The starting design was an 87-residue helical minibinder, modelled with its first two helices against a bacterial DUF2742 domain-containing protein. All structures and binding effects described here, however believable, were computed rather than measured.

Target sequence: MASLVSPPGWPAQVRPPDAPDWERSAADWLLDITPPEYRSYPTLRRHVVVLARFAVLHVEAAQLACRRGLSEARAELREVAEPDVVEVAVQTWHQESARLLAQRRAVGLVEEALRGRRFVARL

Starting binder: EPFSFNENETKFALQLILIYAKKGELNDEGFEAIAKIPDENAVELQKRFDKAAAEAKKRGKELTDAEKLALHNEAAQEQLKKYGLDQ

A model of the two together, with the target as the first chain:
């Protein structure tokens, strides 16, 4: 029997699919990456697949915010920050965009697993 | 350092973002391409991991972190070349 291995892009904070208690670790992680207010909704605490759907949409909204930030950065910051600070802000939005791409993949994989998708064991 | 697929995919995604920004193409179409390119790379990378792991297992071994990193970097570089982004 091959060892349980997370599929590529799976979040490190969540146990591999079908590991004992993996769904609880998924719920904990999904609450960690979404707004703290999500913890106050019994529906999200009770139904992890619903929570996953909320998390996917939350991450997608964050991605759109980064795209807007990048498109507006120089105009919005030009008169309130030094040019080198504006450049660092743009670099920060680049880094955040990259982080959110990985996070979007991660939350998508967790959602698919919660919907019953099986993954072949991997390295 | 241990190999992390997520850390290396984030570095690859950042590389793509910087390439598109330098080209002046970090717009809606650019972001759609940046989202798709890593997904395609992950499919190819999984094939390479599976093949390399099977060969290592025939020799009674596991892939090392360095071997995993090399496979990741090779696949990422080939993906960049496929899209004309390796400059």
């Amino acid at each position: 029997m091959a060892s349980l291995v997370s599929p590529p892009g799976w979040p490190a904070q969540v146990r591999p699919p079908d590991a004992p208690d993996w769904e609880r670790s998924a719920a904990d992680w999904l609450l960690d990456i979404t707004p703290p207010e999500y913890r106050s909704y019994p529906t999200l605490r009770r139904h992890v697949v619903v929570l996953a759907r909320f998390a996917v949409l939350h991450v997608e909204a964050a991605q759109l915010a980064c795209r807007r930030g990048l498109s507006e950065a120089r105009a919005e910051l030009r008169e309130v920050a030094e040019p080198d600070v504006v450049e660092v802000a743009v670099q920060t939005w680049h880094q955040e965009s990259a982080r959110l791409l990985a996070q979007r993949r991660a939350v998508g994989l967790v959602e698919e697993a919660l919907r019953g998708r099986r993954f072949v064991a991997r390295l | 350092e241990p190999f992390s697929f997520n850390e290396n995919e984030t570095k690859f995604a950042l590389q793509l973002i910087l390439i598109y920004a330098k080209k002046g193409e970090l717009n809606d179409e650019g972001f759609e391409a940046i989202a798709k390119i890593p997904d395609e790379n992950a499919v190819e990378l999984q094939k390479r991991f599976d093949k390399a792991a099977a060969e290592a297992k025939k020799r009674g071994k596991e892939l090392t972190d360095a071997e995993k990193l090399a496979l990741h970097n090779e696949a990422a570089q080939e993906q960049l070349k496929k899209y004309g982004l390796d400059q």

On binder helix 1, Thr10, Ala13, Leu14, Ile17 and Leu18 lay along the target helix spanning His94 to Leu101, while Phe5 and Asn6 met the target loop at Pro8 to Trp10. Binder Glu9 and Asp39 both formed salt bridges with target Arg105. On helix 2, Phe31 rested against target Arg67, and Gln46, Phe49, Asp50 and Ala53 reached the target's Arg122 and Leu123.

## Round 1

The swaps p.Asn6Val + p.Ala21Ser + p.Leu26Tyr gave a large predicted loss against the starting design, which served as the first reference. Binder Asn6 had hydrogen-bonded to the backbone of target Trp10, something a valine side chain cannot do, while Ala21 and loop residue Leu26 had only grazed the target. The variant could not be placed reliably, so the cause remained open.

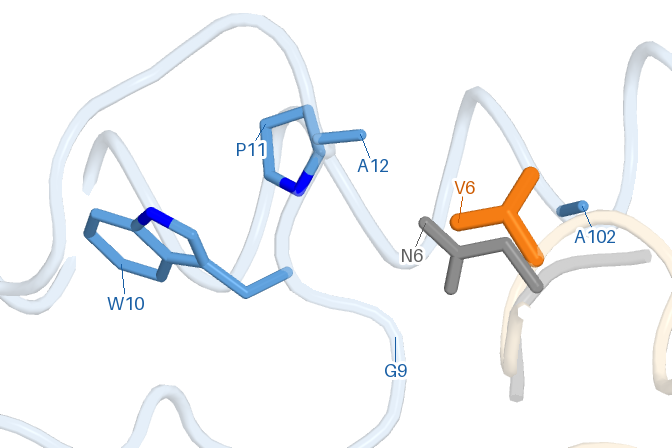
The p.Asn6Val site, with the old side chain in gray, the new one in orange, and target residues including Gly9 and Trp10 in blue. Each close-up shows one of several predicted models, with close polar atoms joined by dashes; the text goes by what most predictions agree on, which may be fewer bonds.

## Round 2

With p.Phe49Gln, the design scored level with the reference, and the swap was dropped. On helix 2, Phe49 had leaned on target Leu123, whereas glutamine found no lasting partner. That hydrophobic contact apparently contributed little.

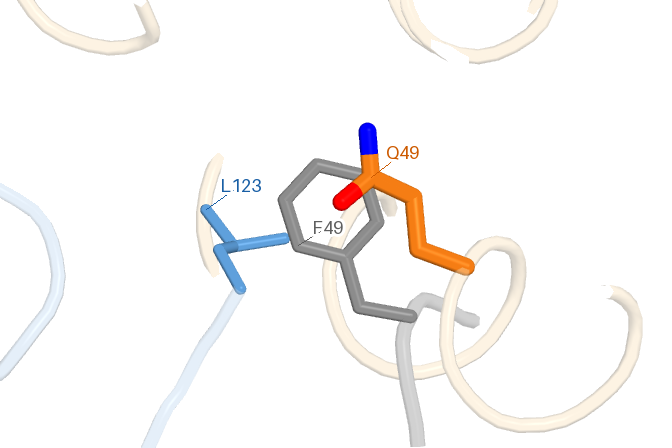
The p.Phe49Gln swap beside target Leu123.

## Round 3

Together, p.Ala21Glu + p.Gly30Ala were expected to enhance affinity, and this design became the reference. Where Ala21 had scarcely reached target His94, the longer Glu21 lay against it and formed a salt bridge with target Arg74. Ala30, like the glycine, made no stable contact but may have steadied helix 2. The new charge pair was a plausible cause, although neither swap was tested alone.

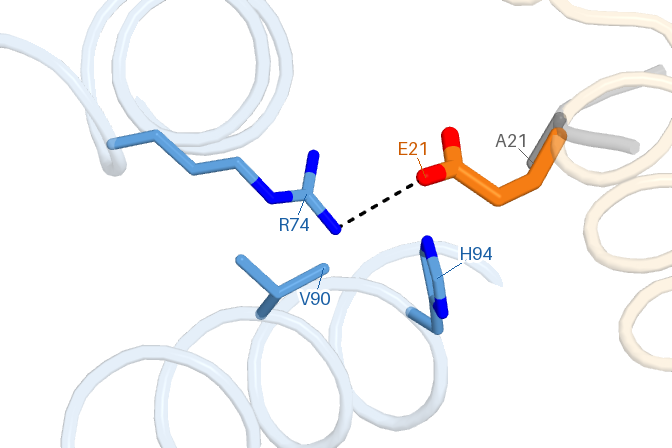
The p.Ala21Glu swap with target Arg74, Val90 and His94.

## Round 4

The combination p.Pro38Leu + p.Val43Ala + p.Glu62Lys scored far above the reference and replaced it. Leu38 on helix 2 only brushed target Leu101 and Arg105, and neither position 43 nor loop position 62 engaged the target. Binder Glu9, Ala13 and Phe31 gained packing against target Ala102, Leu101 and Ser97, respectively, while Asn6 lost its hold on the target loop. Removing a helical proline may have let the binder settle differently, but the contacts did not clearly explain so large a gain.

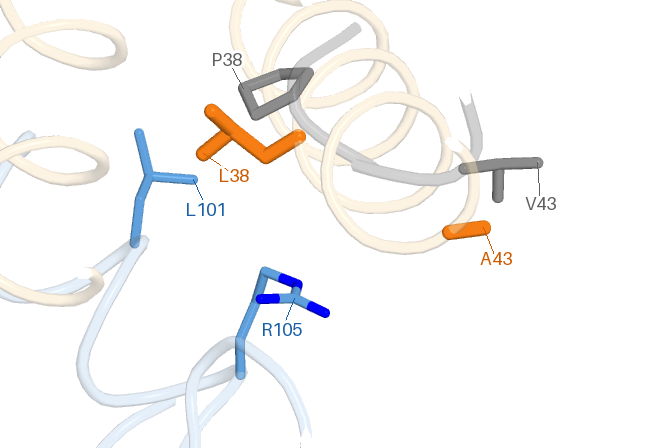
The p.Pro38Leu and p.Val43Ala swaps with target Leu101 and Arg105.

## Round 5

On its own, p.Leu45Phe produced a predicted gain and was carried into the new reference. Leu45 on helix 2 had made no persistent contact, but the larger ring reached target Leu4 and Pro8, and binder Asn6 recovered its hydrogen bonds to the nearby backbone. Covering those nonpolar loop residues probably supplied the benefit.

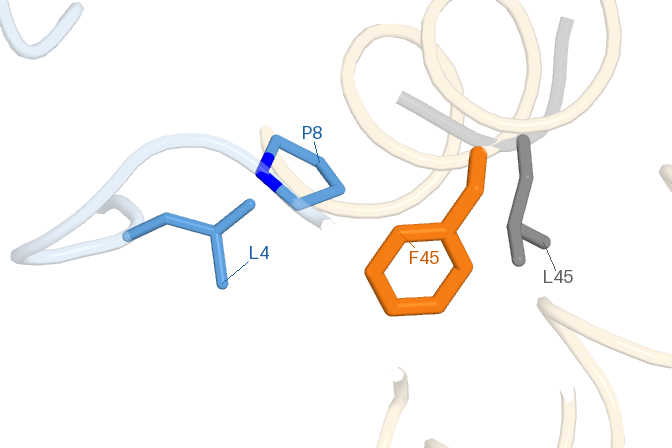
The p.Leu45Phe swap with target Leu4 and Pro8.

## Round 6

Next, p.Glu21Thr + p.Phe31Glu + p.Ala42Ser were expected to reduce affinity sharply. Thr21 lost the salt bridge to target Arg74. Glu31 paired with target Arg67 but gave up the ring's packing against Arg67, Leu70 and Ser97. Ser42 hydrogen-bonded to target Arg105, which lost its bridge to binder Glu9. The new polar contacts seemingly could not repay what was removed.

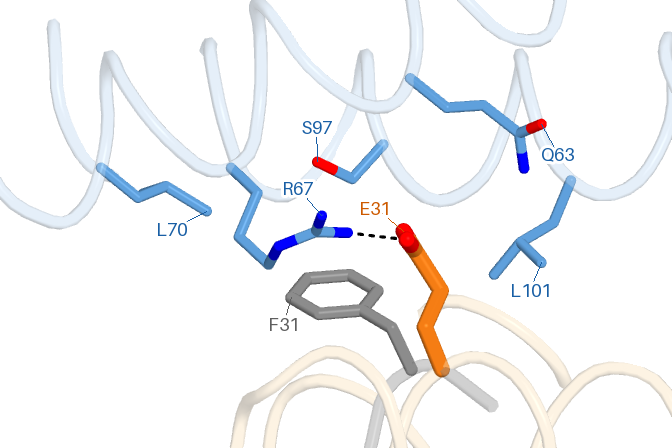
The p.Phe31Glu swap among target Gln63, Arg67, Leu70, Ser97 and Leu101.

## Round 7

The single swap p.Glu9Asp scored below the reference. Aspartate kept the salt bridge with target Arg105 but, being one methylene shorter, no longer packed against it. Binder Asp28 also lost its bridge to target Arg67, and Ile34 its contact with target Leu101, although Leu38 gained contacts. Reach therefore seemed to matter as well as charge.

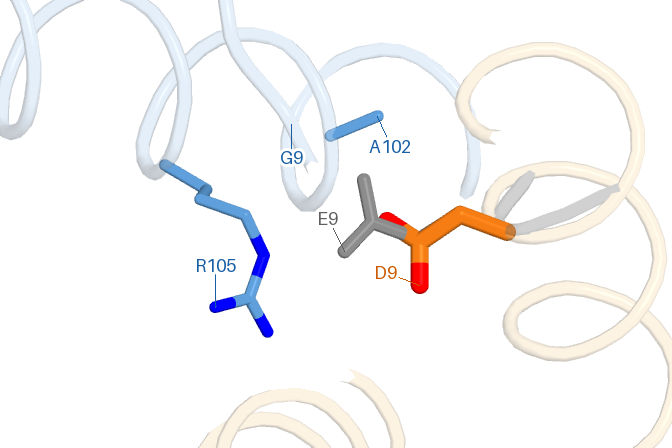
The p.Glu9Asp swap with target Gly9, Ala102 and Arg105.

## Round 8

For p.Phe31Ile + p.Glu32Asp + p.Leu38Asn, the result was a large predicted loss. Ile31 kept the contact with target Arg67 but not those with Leu70 and Ser97, and binder Ile34 came off target Leu101. Positions 32 and 38 had only marginal contacts to begin with, which made the missing ring the likeliest, though unproven, cause.

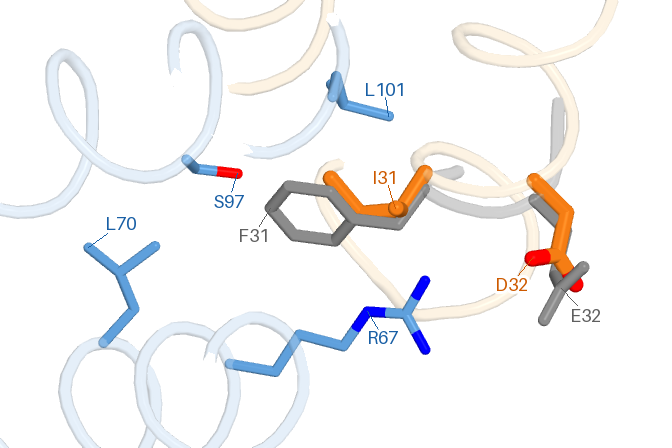
The p.Phe31Ile and p.Glu32Asp swaps with target Arg67, Leu70, Ser97 and Leu101.

## Round 9

The pair p.Phe49Tyr + p.Lys68Ile left predicted affinity essentially unchanged and was not kept. In the reference, Phe49 now sat against target Ser3 and Leu4, and tyrosine retained the Leu4 contact. Position 68, on helix 3, stayed out of the interface.

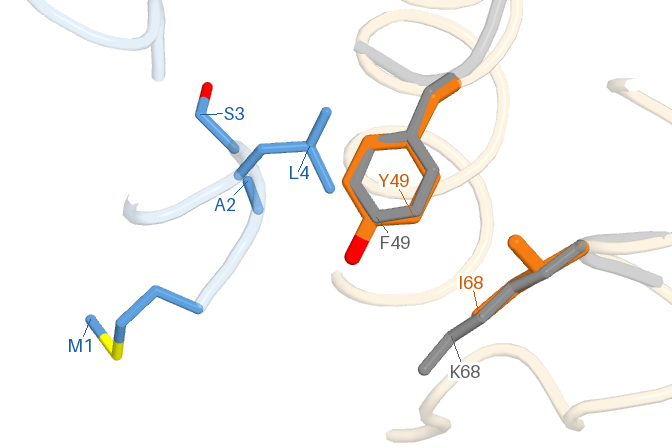
The p.Phe49Tyr and p.Lys68Ile swaps with target Met1 through Leu4.

## Round 10

Introducing p.Asn6His + p.Ile34Asn + p.Phe49Ile was expected to reduce affinity. His6 lacked the hydrogen bonds to the backbone of target Gly9 and Trp10, polar Asn34 hardly met target Leu101, and Ile49 lost touch with target Ser3 and Leu4. With all three sites weakened together, no one swap could be blamed.

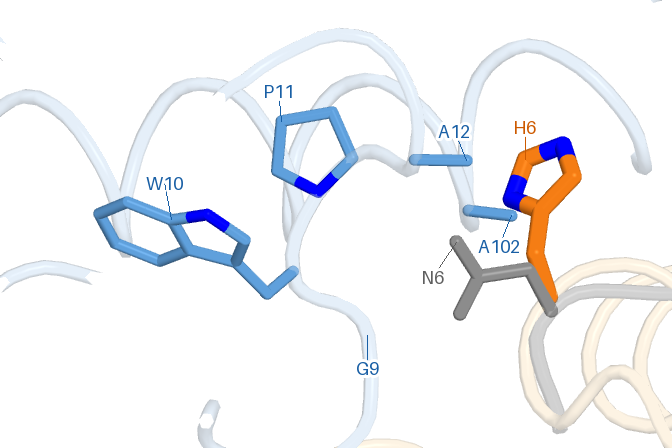
The p.Asn6His swap with target Gly9 through Ala12, and Ala102.

## Round 11

After p.Glu32Val, the design scored about even with the reference, which stayed in place. Glu32 on helix 2 had only skimmed target Arg67 and valine made no lasting contact, as would fit a peripheral position.

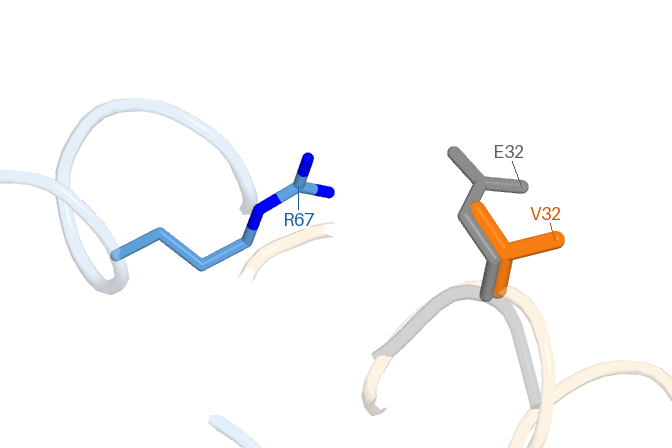
The p.Glu32Val swap near target Arg67.

## Round 12

The set p.Phe49Tyr + p.Asp50Asn + p.Arg59Lys brought no clear predicted gain or loss and was left behind. Tyr49 again held target Leu4, and position 59 remained unengaged. Unlike the loosely placed Asp50, Asn50 packed against target Ser3 and Arg122 and hydrogen-bonded to the Leu4 backbone. Extra contacts near the ends of the target chain seemed to be worth little.

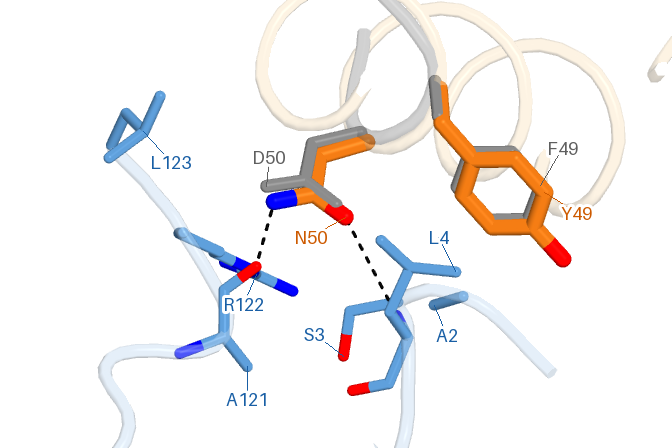
The p.Asp50Asn and p.Phe49Tyr swaps with target residues including Ser3, Leu4 and Arg122.

## Round 13

With p.Phe31Trp + p.Phe49Asp, the design scored far below the reference. Trp31 kept the phenylalanine's contacts and added target Leu101. Asp49 lost target Ser3 and Leu4, and binder Asn6 let go of target Gly9 and Trp10. Since glutamine had earlier been tolerated at 49, the new negative charge was a more likely problem than the lost ring, though this round could not separate it from the added bulk at 31.

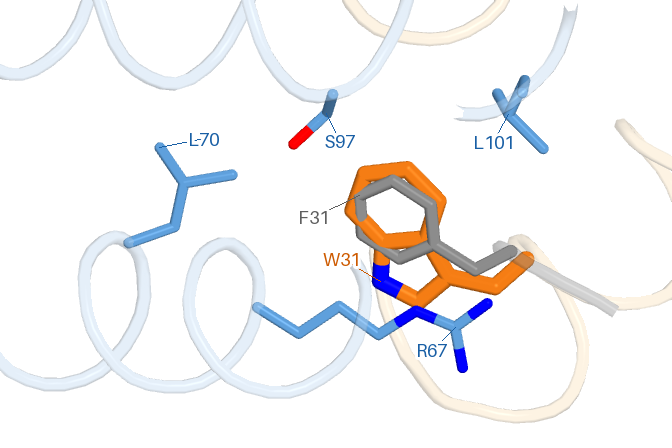
The p.Phe31Trp swap with target Arg67, Leu70, Ser97 and Leu101.

## Round 14

Combining p.Glu32Lys + p.Leu38Asp + p.Gln46Leu led to a large predicted loss. Asp38 formed a salt bridge with target Arg105, but binder Glu9 lost its own, and Ile34 left target Leu101. Leu46 kept target Pro8 while trading Leu4 for Arg122, and Lys32 had no steady partner. Another acid near Arg105 may have competed with Glu9 instead of helping it.

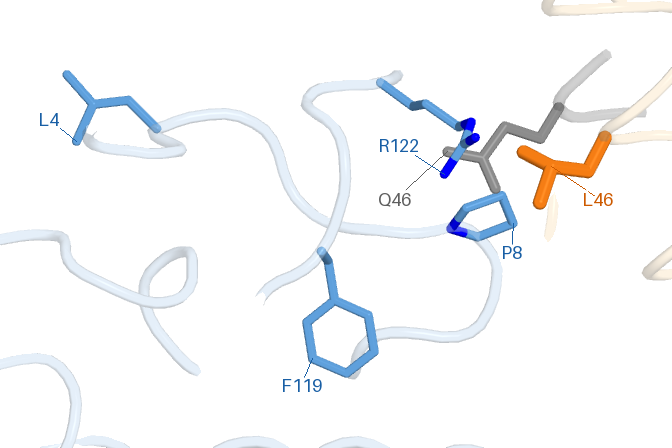
The p.Gln46Leu swap with target Leu4, Pro8, Phe119 and Arg122.

## Round 15

The swaps p.Phe31Trp + p.Asp50Asn were expected to leave affinity about the same and were not adopted. Trp31 covered target Arg67, Leu70 and Ser97 as phenylalanine had, while Asn50 touched the target's chain ends only lightly. Tryptophan thus appeared acceptable, pointing toward Asp49, or its combination with Trp31, as the trouble in round 13.

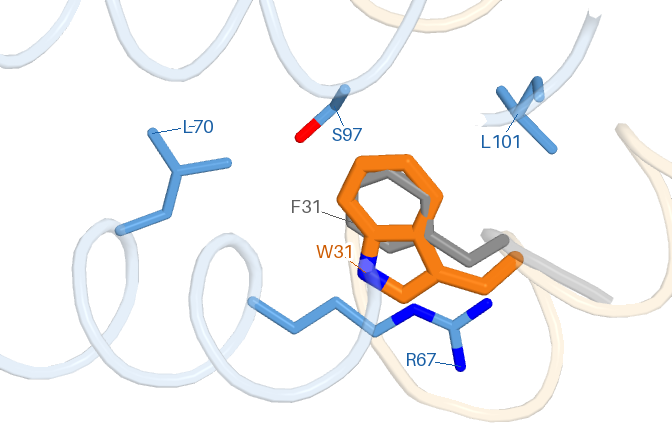
Target Arg67, Leu70, Ser97 and Leu101 around p.Phe31Trp.

## Round 16

The related set p.Phe31Trp + p.Asp50Asn + p.Ala53Ser scored on a par with the reference and did not replace it. Trp31 additionally reached target Leu101, Asn50 met target Ser3, and position 53 stayed at the fringe. As in round 15, binder Asp28 lost its bridge to target Arg67, perhaps offsetting the extra packing.

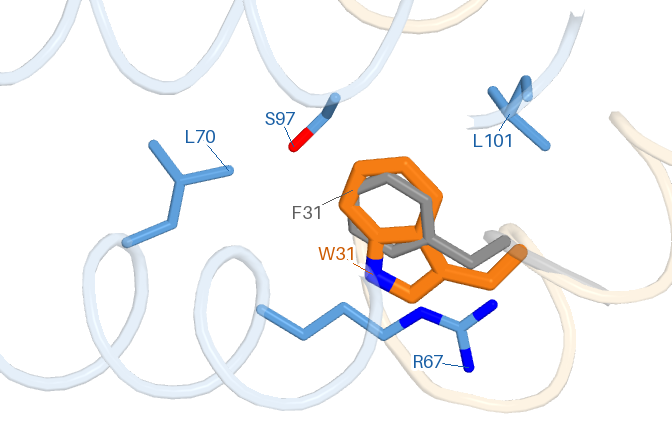
The p.Phe31Trp site beside target Arg67, Leu70, Ser97 and Leu101.

## Round 17

Making p.Ala13Tyr + p.Glu21Ser + p.Ala53Phe was expected to reduce affinity greatly, and no trustworthy binding arrangement emerged. Binder Ala13 had sat directly against target Ala98, probably leaving no room for tyrosine, and serine could not reproduce the salt bridge to target Arg74. Ala53 had been peripheral. These explanations rested on the reference structure alone.

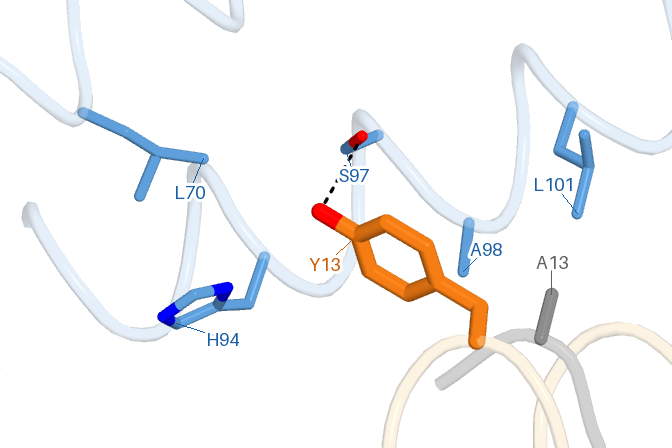
The p.Ala13Tyr swap with target Leu70, His94, Ser97, Ala98 and Leu101.

## What the predictions favored

The best design came from round 5 and scored far above the start. It carried p.Ala21Glu + p.Gly30Ala + p.Pro38Leu + p.Val43Ala + p.Leu45Phe + p.Glu62Lys, and its interface was predicted with confidence.

Final binder: EPFSFNENETKFALQLILIYEKKGELNDEAFEAIAKILDENAAEFQKRFDKAAAEAKKRGKKLTDAEKLALHNEAAQEQLKKYGLDQ

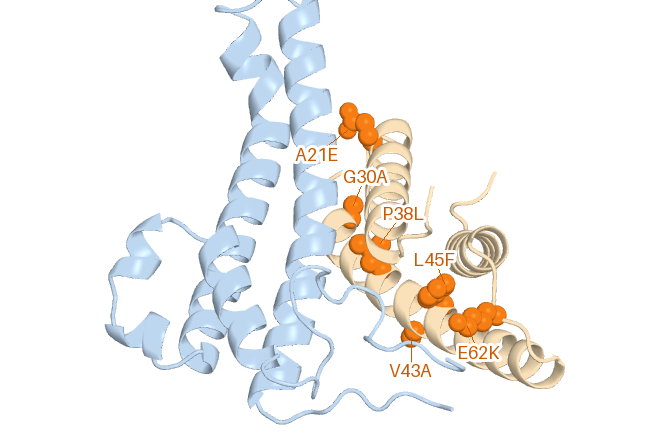
The whole final complex, with the target in pale blue, the binder in pale orange, and side chains that differ from the start as orange spheres.

The predictions favored a largely nonpolar helix 1 face (Thr10, a small Ala13, Leu14, Ile17 and Leu18) against the target's His94 to Leu101 stretch, although only position 13 of that face was varied. Around it, binder acids met target arginines: Glu9 and Asp39 at Arg105, Glu21 at Arg74, and Asp28 at Arg67. On helix 2, the favored pattern was an aromatic ring at 31 over target Arg67, Leu70 and Ser97, a hydrophobic residue at 34 against target Leu101, and phenylalanine at 45 on target Leu4 and Pro8, the only gain traced to a single swap.

Binder Asn6 and Leu38 looked worth keeping, though they were only ever replaced alongside other swaps and round 4 improved without the Asn6 hydrogen bonds. Binder positions 32, 49 and 50 accepted some neutral replacements without benefit. The predictions argued against shortening Glu9 and, less certainly because the swaps came in groups, against losing the acid at 21 or the ring at 31, adding bulk at 13, making 34 or 38 polar, or putting an acid at 49.